# Fitting a helical minibinder to a fungal cytochrome b5

A binder at this site on cytochrome b5 from Polyporales has to satisfy several kinds of chemistry at once. It must cover a patch of aromatic and aliphatic side chains, accommodate the arginines beside it, and meet an acidic C-terminal tail. All outcomes here are predictions, drawn from computed models of the complex rather than from measurement.

Target sequence: MSKKWSLQQVAQHNTASSCWIIIENKVYDVTEFLPIHPGGVRLLLNFAGRDATAAFKPFHSSRALTDSLPPEKCLGEVDYVSAKALKKSRKSPRLRKLKDVPVTNVTPPSDDV

Starting binder, 85 residues in four helices: SLSLRQYIKMVIRIAKKYWRKYRSKSQRKKLRRLLKREFNKIIREVKRENPEYIKAVRDFAKMVLDMIDDGEDLEELFEDLLALP

Here is the predicted structure of the unmutated complex.
């Protein structure tokens, strides 16, 4: 069963008593994993309620989540469409909205950030 | 040649150095601009030496820049990431 979560819903779980992280578009409840995380509690809490994909992937094998977390700790997927519409209506600057378009990119062919 | 983790730690060491130098809120745009320039130097080296790592290094560098834009205090994060094996 795949439930979908907005970024705003995930962001509410940003404490040691309720800690969710996003990895590769999936939402994980890592609250009970915090005290046994080999990289430390503080490192995970820095990503609590947020997308940790870019920090996760360089330091973990593809099996790390399935080896460390029971399947029920995967809570579902992120619903970027709904969250993005809500955030855009409250956030500026509007110049950033094109990041949401899945494009093969058009600006100079560059690997730059 | 360097491993992916070694490239990521290069990004973190540069980020930490500049973070310590330019951490005031009024310096945030300057910090971001300088880091973007330095991160792009690393990414160009990755492209020459280990092009399979480009996406991972770029994604990590972008994450750091976004966290700076959000006003995060990153000192402890950088210390914890550098301590990983």
């Amino acid at each position: 069963m795949s439930k979908k979560w907005s970024l705003q819903q995930v962001a509410q779980h940003n404490t040691a008593s309720s800690c969710w992280i996003i990895i590769e578009n999936k939402v994980y409840d890592v609250t009970e994993f915090l005290p046994i995380h080999p990289g430390g509690v503080r490192l995970l809490l820095n990503f609590a309620g947020r997308d940790a994909t870019a920090a996760f992937k360089p330091f973990h094998s593809s099996r790390a989540l399935t080896d460390s977390l029971p399947p029920e700790k995967c809570l579902g997927e992120v619903d970027y469409v709904s969250a993005k519409a809500l955030k855009k209506s409250r956030k500026s600057p509007r110049l950033r909205k094109l990041k949401d378009v899945p494009v093969t990119n058009v600006t100079p062919p560059s690997d730059d950030v | 040649s360097l491993s992916l983790r070694q490239y990521i730690k290069m990004v973190i060491r540069i980020a930490k150095k500049y973070w310590r130098k330019y951490r005031s809120k009024s310096q945030r745009k300057k910090l971001r601009r300088l880091l973007k320039r330095e991160f792009n130097k690393i990414i160009r080296e990755v492209k020459r030496e280990n092009p399979e790592y480009i996406k991972a290094v770029r994604d990590f560098a972008k994450m750091v820049l976004d966290m700076i834009d959000d006003g995060e205090d990153l000192e402890e994060l950088f210390e914890d990431l550098l301590a990983l094996p």

Each variant is built on the incumbent, the best design so far, and compared with it.

## Ala47, Arg72 and Trp80

Alanine in place of the binder's Lys47, arginine in place of Glu72 and tryptophan in place of Asp80 are together predicted to be strongly deleterious. The original side chains form salt bridges with the target's Asp111, Arg50 and Arg42, respectively, and all are lost. Arg72 reaches the backbone of target Leu45 and Asn46 but brings positive charge close to Arg50, while Trp80 lies against target Gly39 and Leu43. The new contacts apparently cannot repay the lost charge pairing.

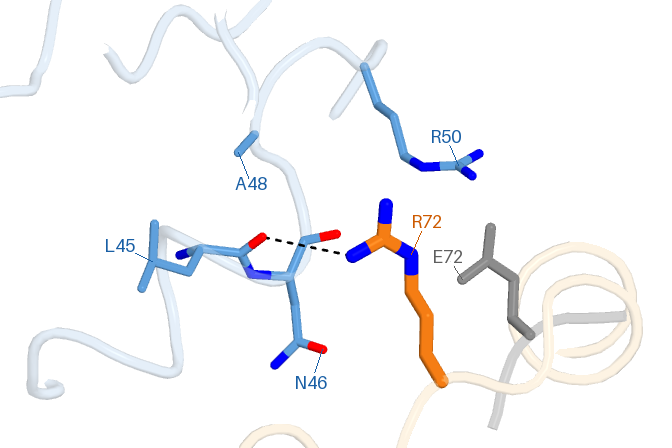
Arginine in place of Glu72 near target Leu45, Asn46 and Arg50, with the old side chain gray, the new one orange and the target blue. Throughout, dashed lines are the polar contacts of just the one model drawn; some don't hold up in repeat predictions, and the text doesn't count them.

## Ile77

Isoleucine in place of Leu77, in binder helix 4, is predicted to be neutral. Both isomers rest against the target's Asn46 and Phe47, so the altered branching seems tolerable, although binder Leu84 loses touch with target Leu43. The starting design remains the incumbent.

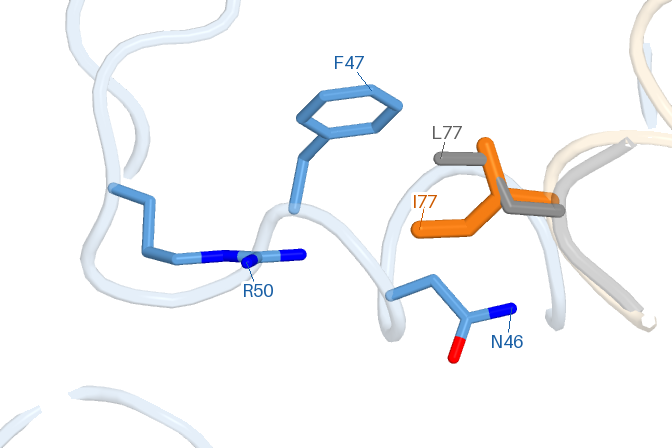
Isoleucine in place of Leu77 by target Asn46 and Phe47, with the old binder superposed on the new pose.

## Phe76

With phenylalanine in place of Glu76, also in helix 4, the prediction is essentially unchanged. The ring keeps the glutamate's packing against target Arg42 but gives up its salt bridge, suggesting that this ion pair is dispensable.

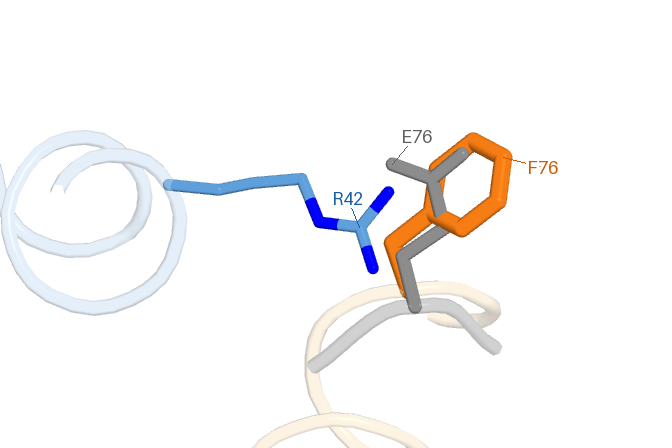
Phenylalanine in place of Glu76 beside target Arg42.

## Lys5, His65 and Lys66

Lysine in place of Arg5, histidine in place of Leu65 and lysine in place of Asp66 come out neutral in the prediction. In helix 1, Lys5 still leans on target Phe59 but lacks arginine's hydrogen bonds to the backbone there and at Pro58. In helix 3, His65 inherits leucine's contact with target Val113, and position 66 stays clear of the target. Binder Lys36 loses its hydrogen bond to Val113, while binder Phe39 and Ala61 gain packing there, perhaps in compensation.

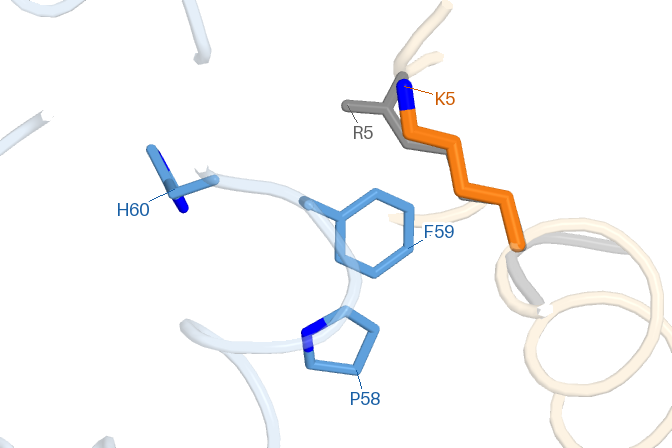
Lysine in place of Arg5 near target Pro58, Phe59 and His60.

## Val39, Tyr67 and Trp84

Valine in place of the binder's Phe39, tyrosine in place of Met67 and tryptophan in place of Leu84 are predicted to be severely deleterious. Val39 loses a glancing contact with target Val113. The larger rings reach farther: Tyr67 adds target Arg50 to its Phe47 contact, and Trp84 adds target His37 to Leu43 and Phe59. But the pose shifts, separating binder Ile54 from target Asp111 and breaking binder Arg5's hydrogen bond to Pro58. Extra bulk at the interface, or a cavity left by Phe39, could be responsible.

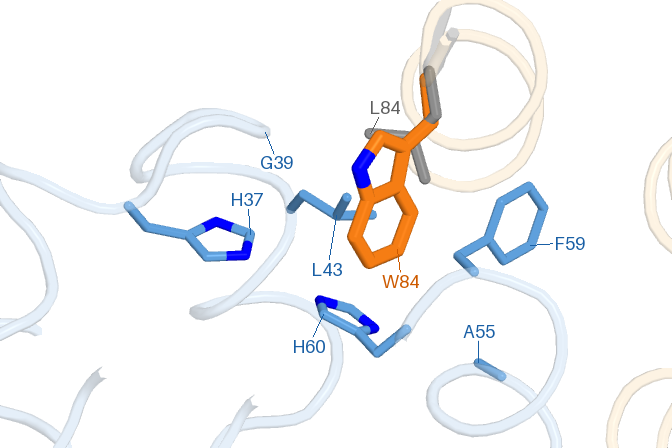
Tryptophan in place of Leu84 near target His37, Leu43 and Phe59, with the old binder superposed on the new pose.

## Asp76

Aspartate in place of Glu76 is predicted to make no real difference. Though a methylene shorter, it preserves both the packing and the salt bridge with target Arg42.

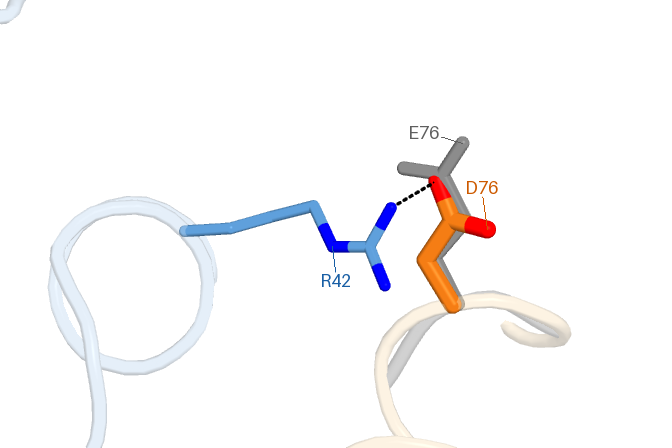
Aspartate in place of Glu76 beside target Arg42.

## Asn76

For asparagine in place of Glu76, the predicted effect is neutral. The amide lies against target Arg42 without a salt bridge, and binder Asp70 picks one up with target Arg50. As with phenylalanine, negative charge at 76 appears optional.

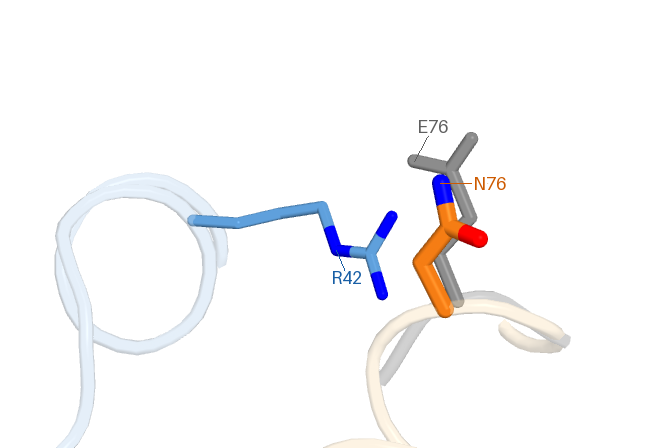
Asparagine in place of Glu76 beside target Arg42.

## Arg54, Phe63 and Met79

Arginine in place of the binder's Ile54, phenylalanine in place of Met63 and methionine in place of Glu79 make a variant predicted to be highly deleterious. Arg54 trades packing on target Asp111 for a salt bridge, and Met79 loses a faint contact with target Arg42. Met63 spans the target's Phe47, Ala54 and Ala55, whereas Phe63 misses Ala54. A rigid ring may fit less well than a flexible chain, but these mutations cannot be judged separately.

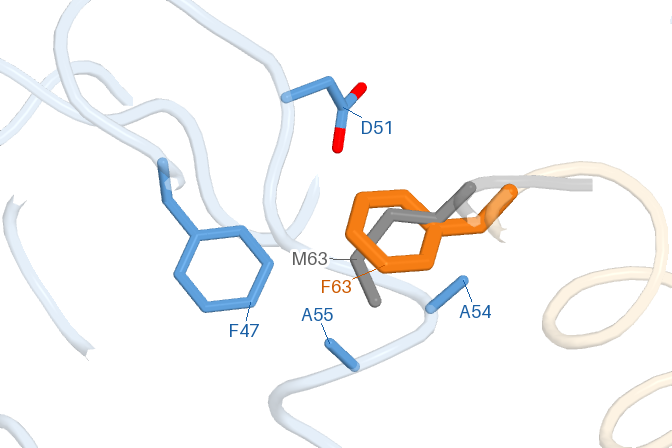
Phenylalanine in place of Met63 near target Phe47, Ala54 and Ala55.

## Leu60, Arg62 and Gln77

Leucine in place of the binder's Phe60, arginine in place of Lys62 and glutamine in place of Leu77 are predicted to be very deleterious. No reliable binding arrangement emerges, so the new contacts are unknown. In the incumbent, Phe60 covers target Ala55, Lys62 grazes Val113, and Leu77 meets Asn46 and Phe47. Shrinking one hydrophobic side chain and making another polar plausibly weakens the central packing.

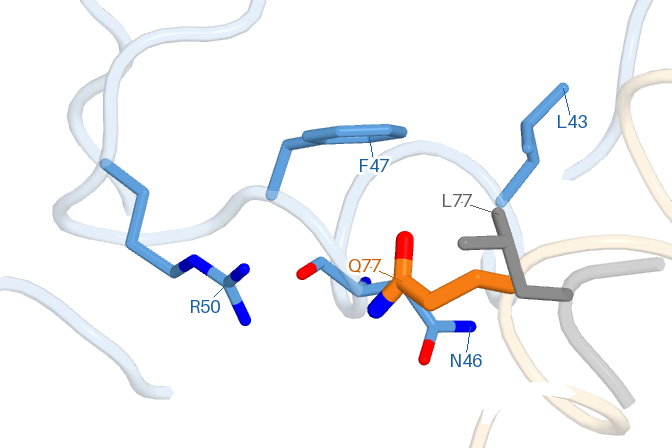
Glutamine in place of Leu77 near target Asn46 and Phe47, with the variant superposed on the earlier pose.

## Val43, Pro59 and Val77

A strongly deleterious effect is predicted for valine in place of the binder's Ile43, proline in place of Asp59 and valine in place of Leu77. The shorter side chains lose reach: Val43 leaves target Asp111 and only brushes Val113, while Val77 keeps target Asn46 but misses Phe47. Pro59, like the aspartate, skims target Ala54, but it may distort helix 3. The binder moves, pulling its Leu4 off target Pro58 and its Lys36 off Val113.

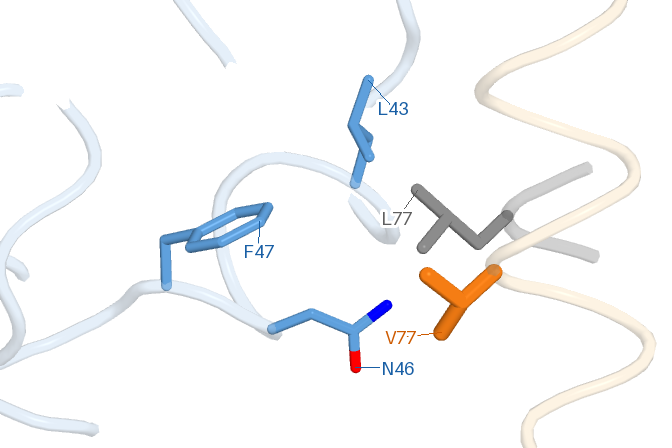
Valine in place of Leu77 near target Leu43, Asn46 and Phe47.

## Arg47, Ser77 and Tyr80

Arginine in place of the binder's Lys47, serine in place of Leu77 and tyrosine in place of Asp80 are predicted to be sharply deleterious. The model cannot place this binder with confidence. Arginine could in principle keep lysine's pairing with target Asp111, so the likelier problems are that serine is too small and polar to cover target Phe47 and that tyrosine has no charge for Arg42.

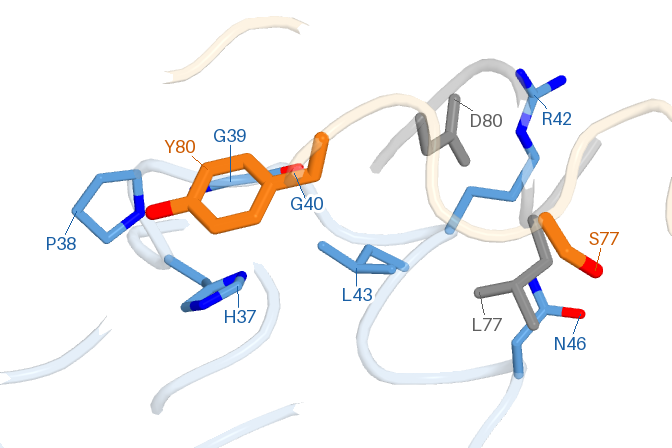
Tyrosine in place of Asp80 and serine in place of Leu77 near target Arg42, Leu43 and Asn46, with the variant superposed on the earlier pose.

## Ala70

Alanine in place of Asp70, in binder helix 3, is predicted to be beneficial, and this variant becomes the incumbent. Neither side chain holds a steady contact with the target in the two designs compared, so contacts do not explain the gain. Alanine's greater helix propensity is one possibility.

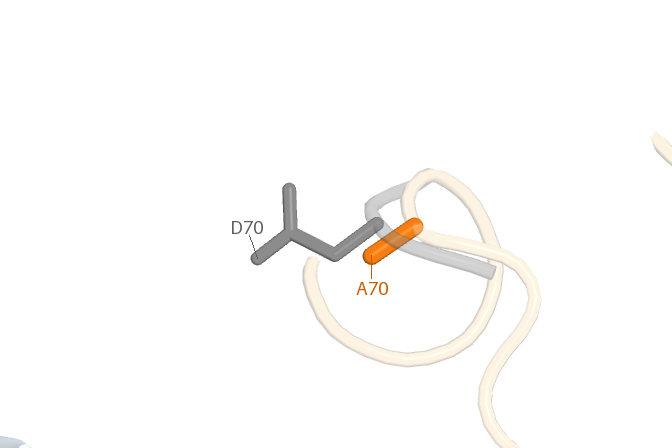
Alanine in place of Asp70, with no target residue near enough to show.

## Leu54

Leucine in place of the binder's Ile54 is neutral by prediction. Either isomer sits against target Asp111, and added packing there from binder Lys47 brings no evident benefit. The incumbent keeps isoleucine.

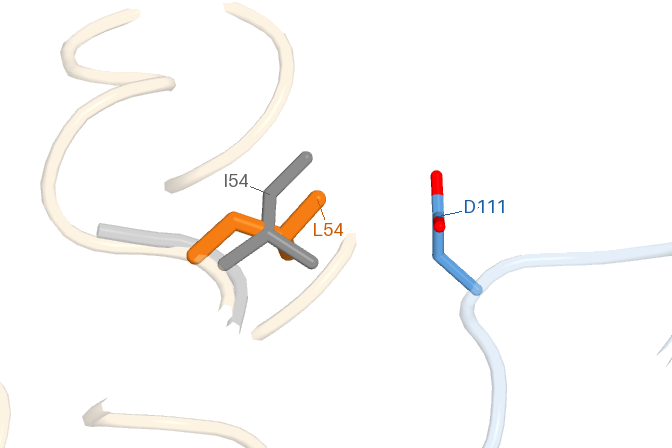
Leucine in place of Ile54 beside target Asp111.

## Asn56, Leu64 and Asn76

Asparagine in place of Ala56, leucine in place of Val64 and asparagine in place of Glu76 are jointly predicted to be beneficial, and all join Ala70 in the new incumbent. Asn56 just reaches target Lys57, and Leu64, like valine, makes no lasting target contact. Asn76 exchanges the salt bridge with target Arg42 for a hydrogen bond, while binder Leu77 loses contact with target Asn46. Since Asn76 alone is neutral in the starting design, the helix 3 mutations may contribute, perhaps through the binder's own packing, but neither is tested alone.

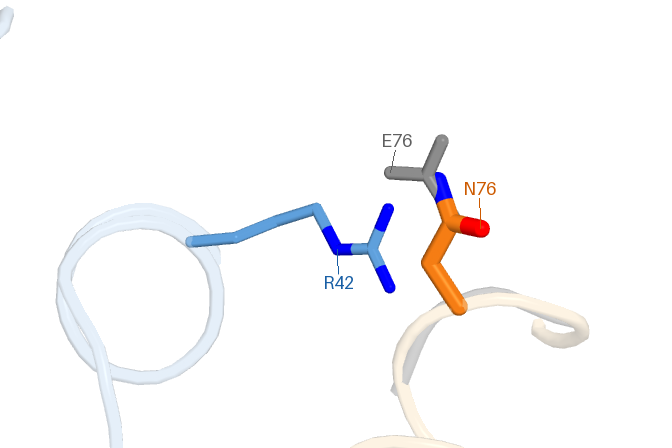
Asparagine in place of Glu76 beside target Arg42.

## Thr46

Threonine in place of the binder's Val46, in helix 2, is predicted to be neutral, leaving the incumbent as it is. The side chains are similar in shape, and neither steadily engages the target.

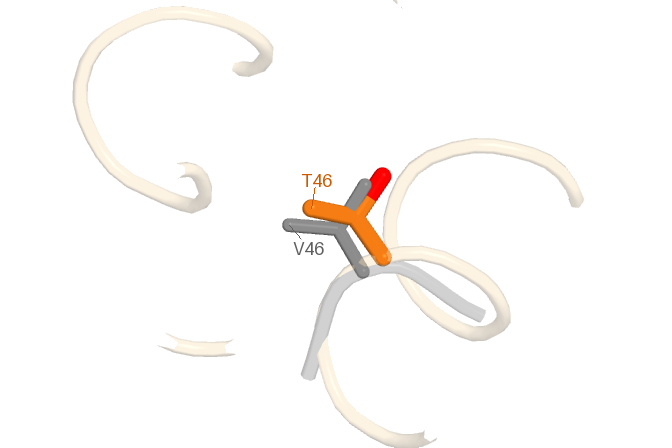
Threonine in place of Val46, with no target residue near enough to show.

## Asp76 for Asn76

Putting aspartate in place of Asn76 has a neutral predicted effect, so asparagine stays. The salt bridge with target Arg42 returns, and binder Lys47 gains packing on target Asp111, but again the charge at 76 seems to matter little.

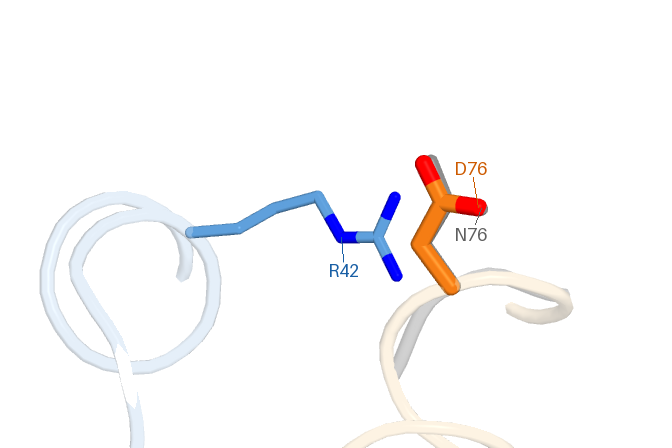
Aspartate in place of Asn76 beside target Arg42.

## What this target wants

The best design carries Asn56, Leu64, Ala70 and Asn76. It is predicted to be far better than the start, with a confidently modeled interface.

Final binder: SLSLRQYIKMVIRIAKKYWRKYRSKSQRKKLRRLLKREFNKIIREVKRENPEYIKNVRDFAKMLLDMIDAGEDLENLFEDLLALP

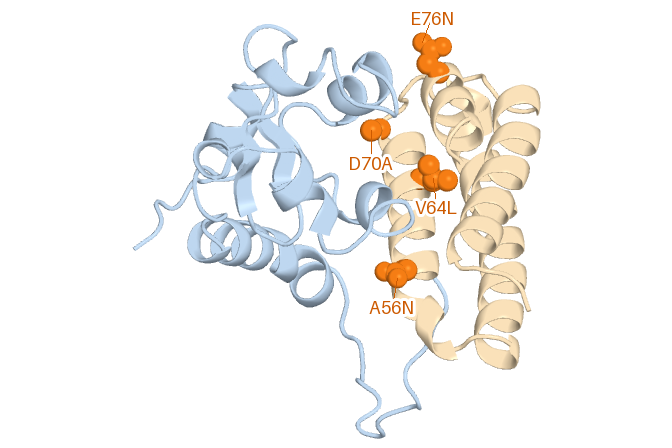
The final complex, with the target pale blue, the binder pale orange and the side chains that differ from the start as orange spheres.

The predictions favor close-fitting hydrophobic cover. The binder's Met63, Met67 and Leu77 meet target Phe47, its Phe60 covers Ala55, its Leu81 and Leu84 meet Leu43, and its Leu4 and Ile8 lie over the Pro58–Phe59 loop. Position 77 accepts leucine or isoleucine.

Around that patch, the models favor complementary charge. The binder's Glu72 pairs with target Arg50, its Glu79 and Asp80 with Arg42, and its Lys47 and Arg58 with Asp111, while its Lys36 and Asn40 hydrogen-bond to the backbone of Val113. Position 76 tolerates acidic, amide or aromatic side chains, and alanine is preferred over aspartate at 70.

The predictions argue against small or polar residues at binder position 77, larger rings at 63, 67, 80 or 84, proline within helix 3, and positive charge facing target Arg50. Each of these appears only alongside other mutations, so the individual warnings remain inferences.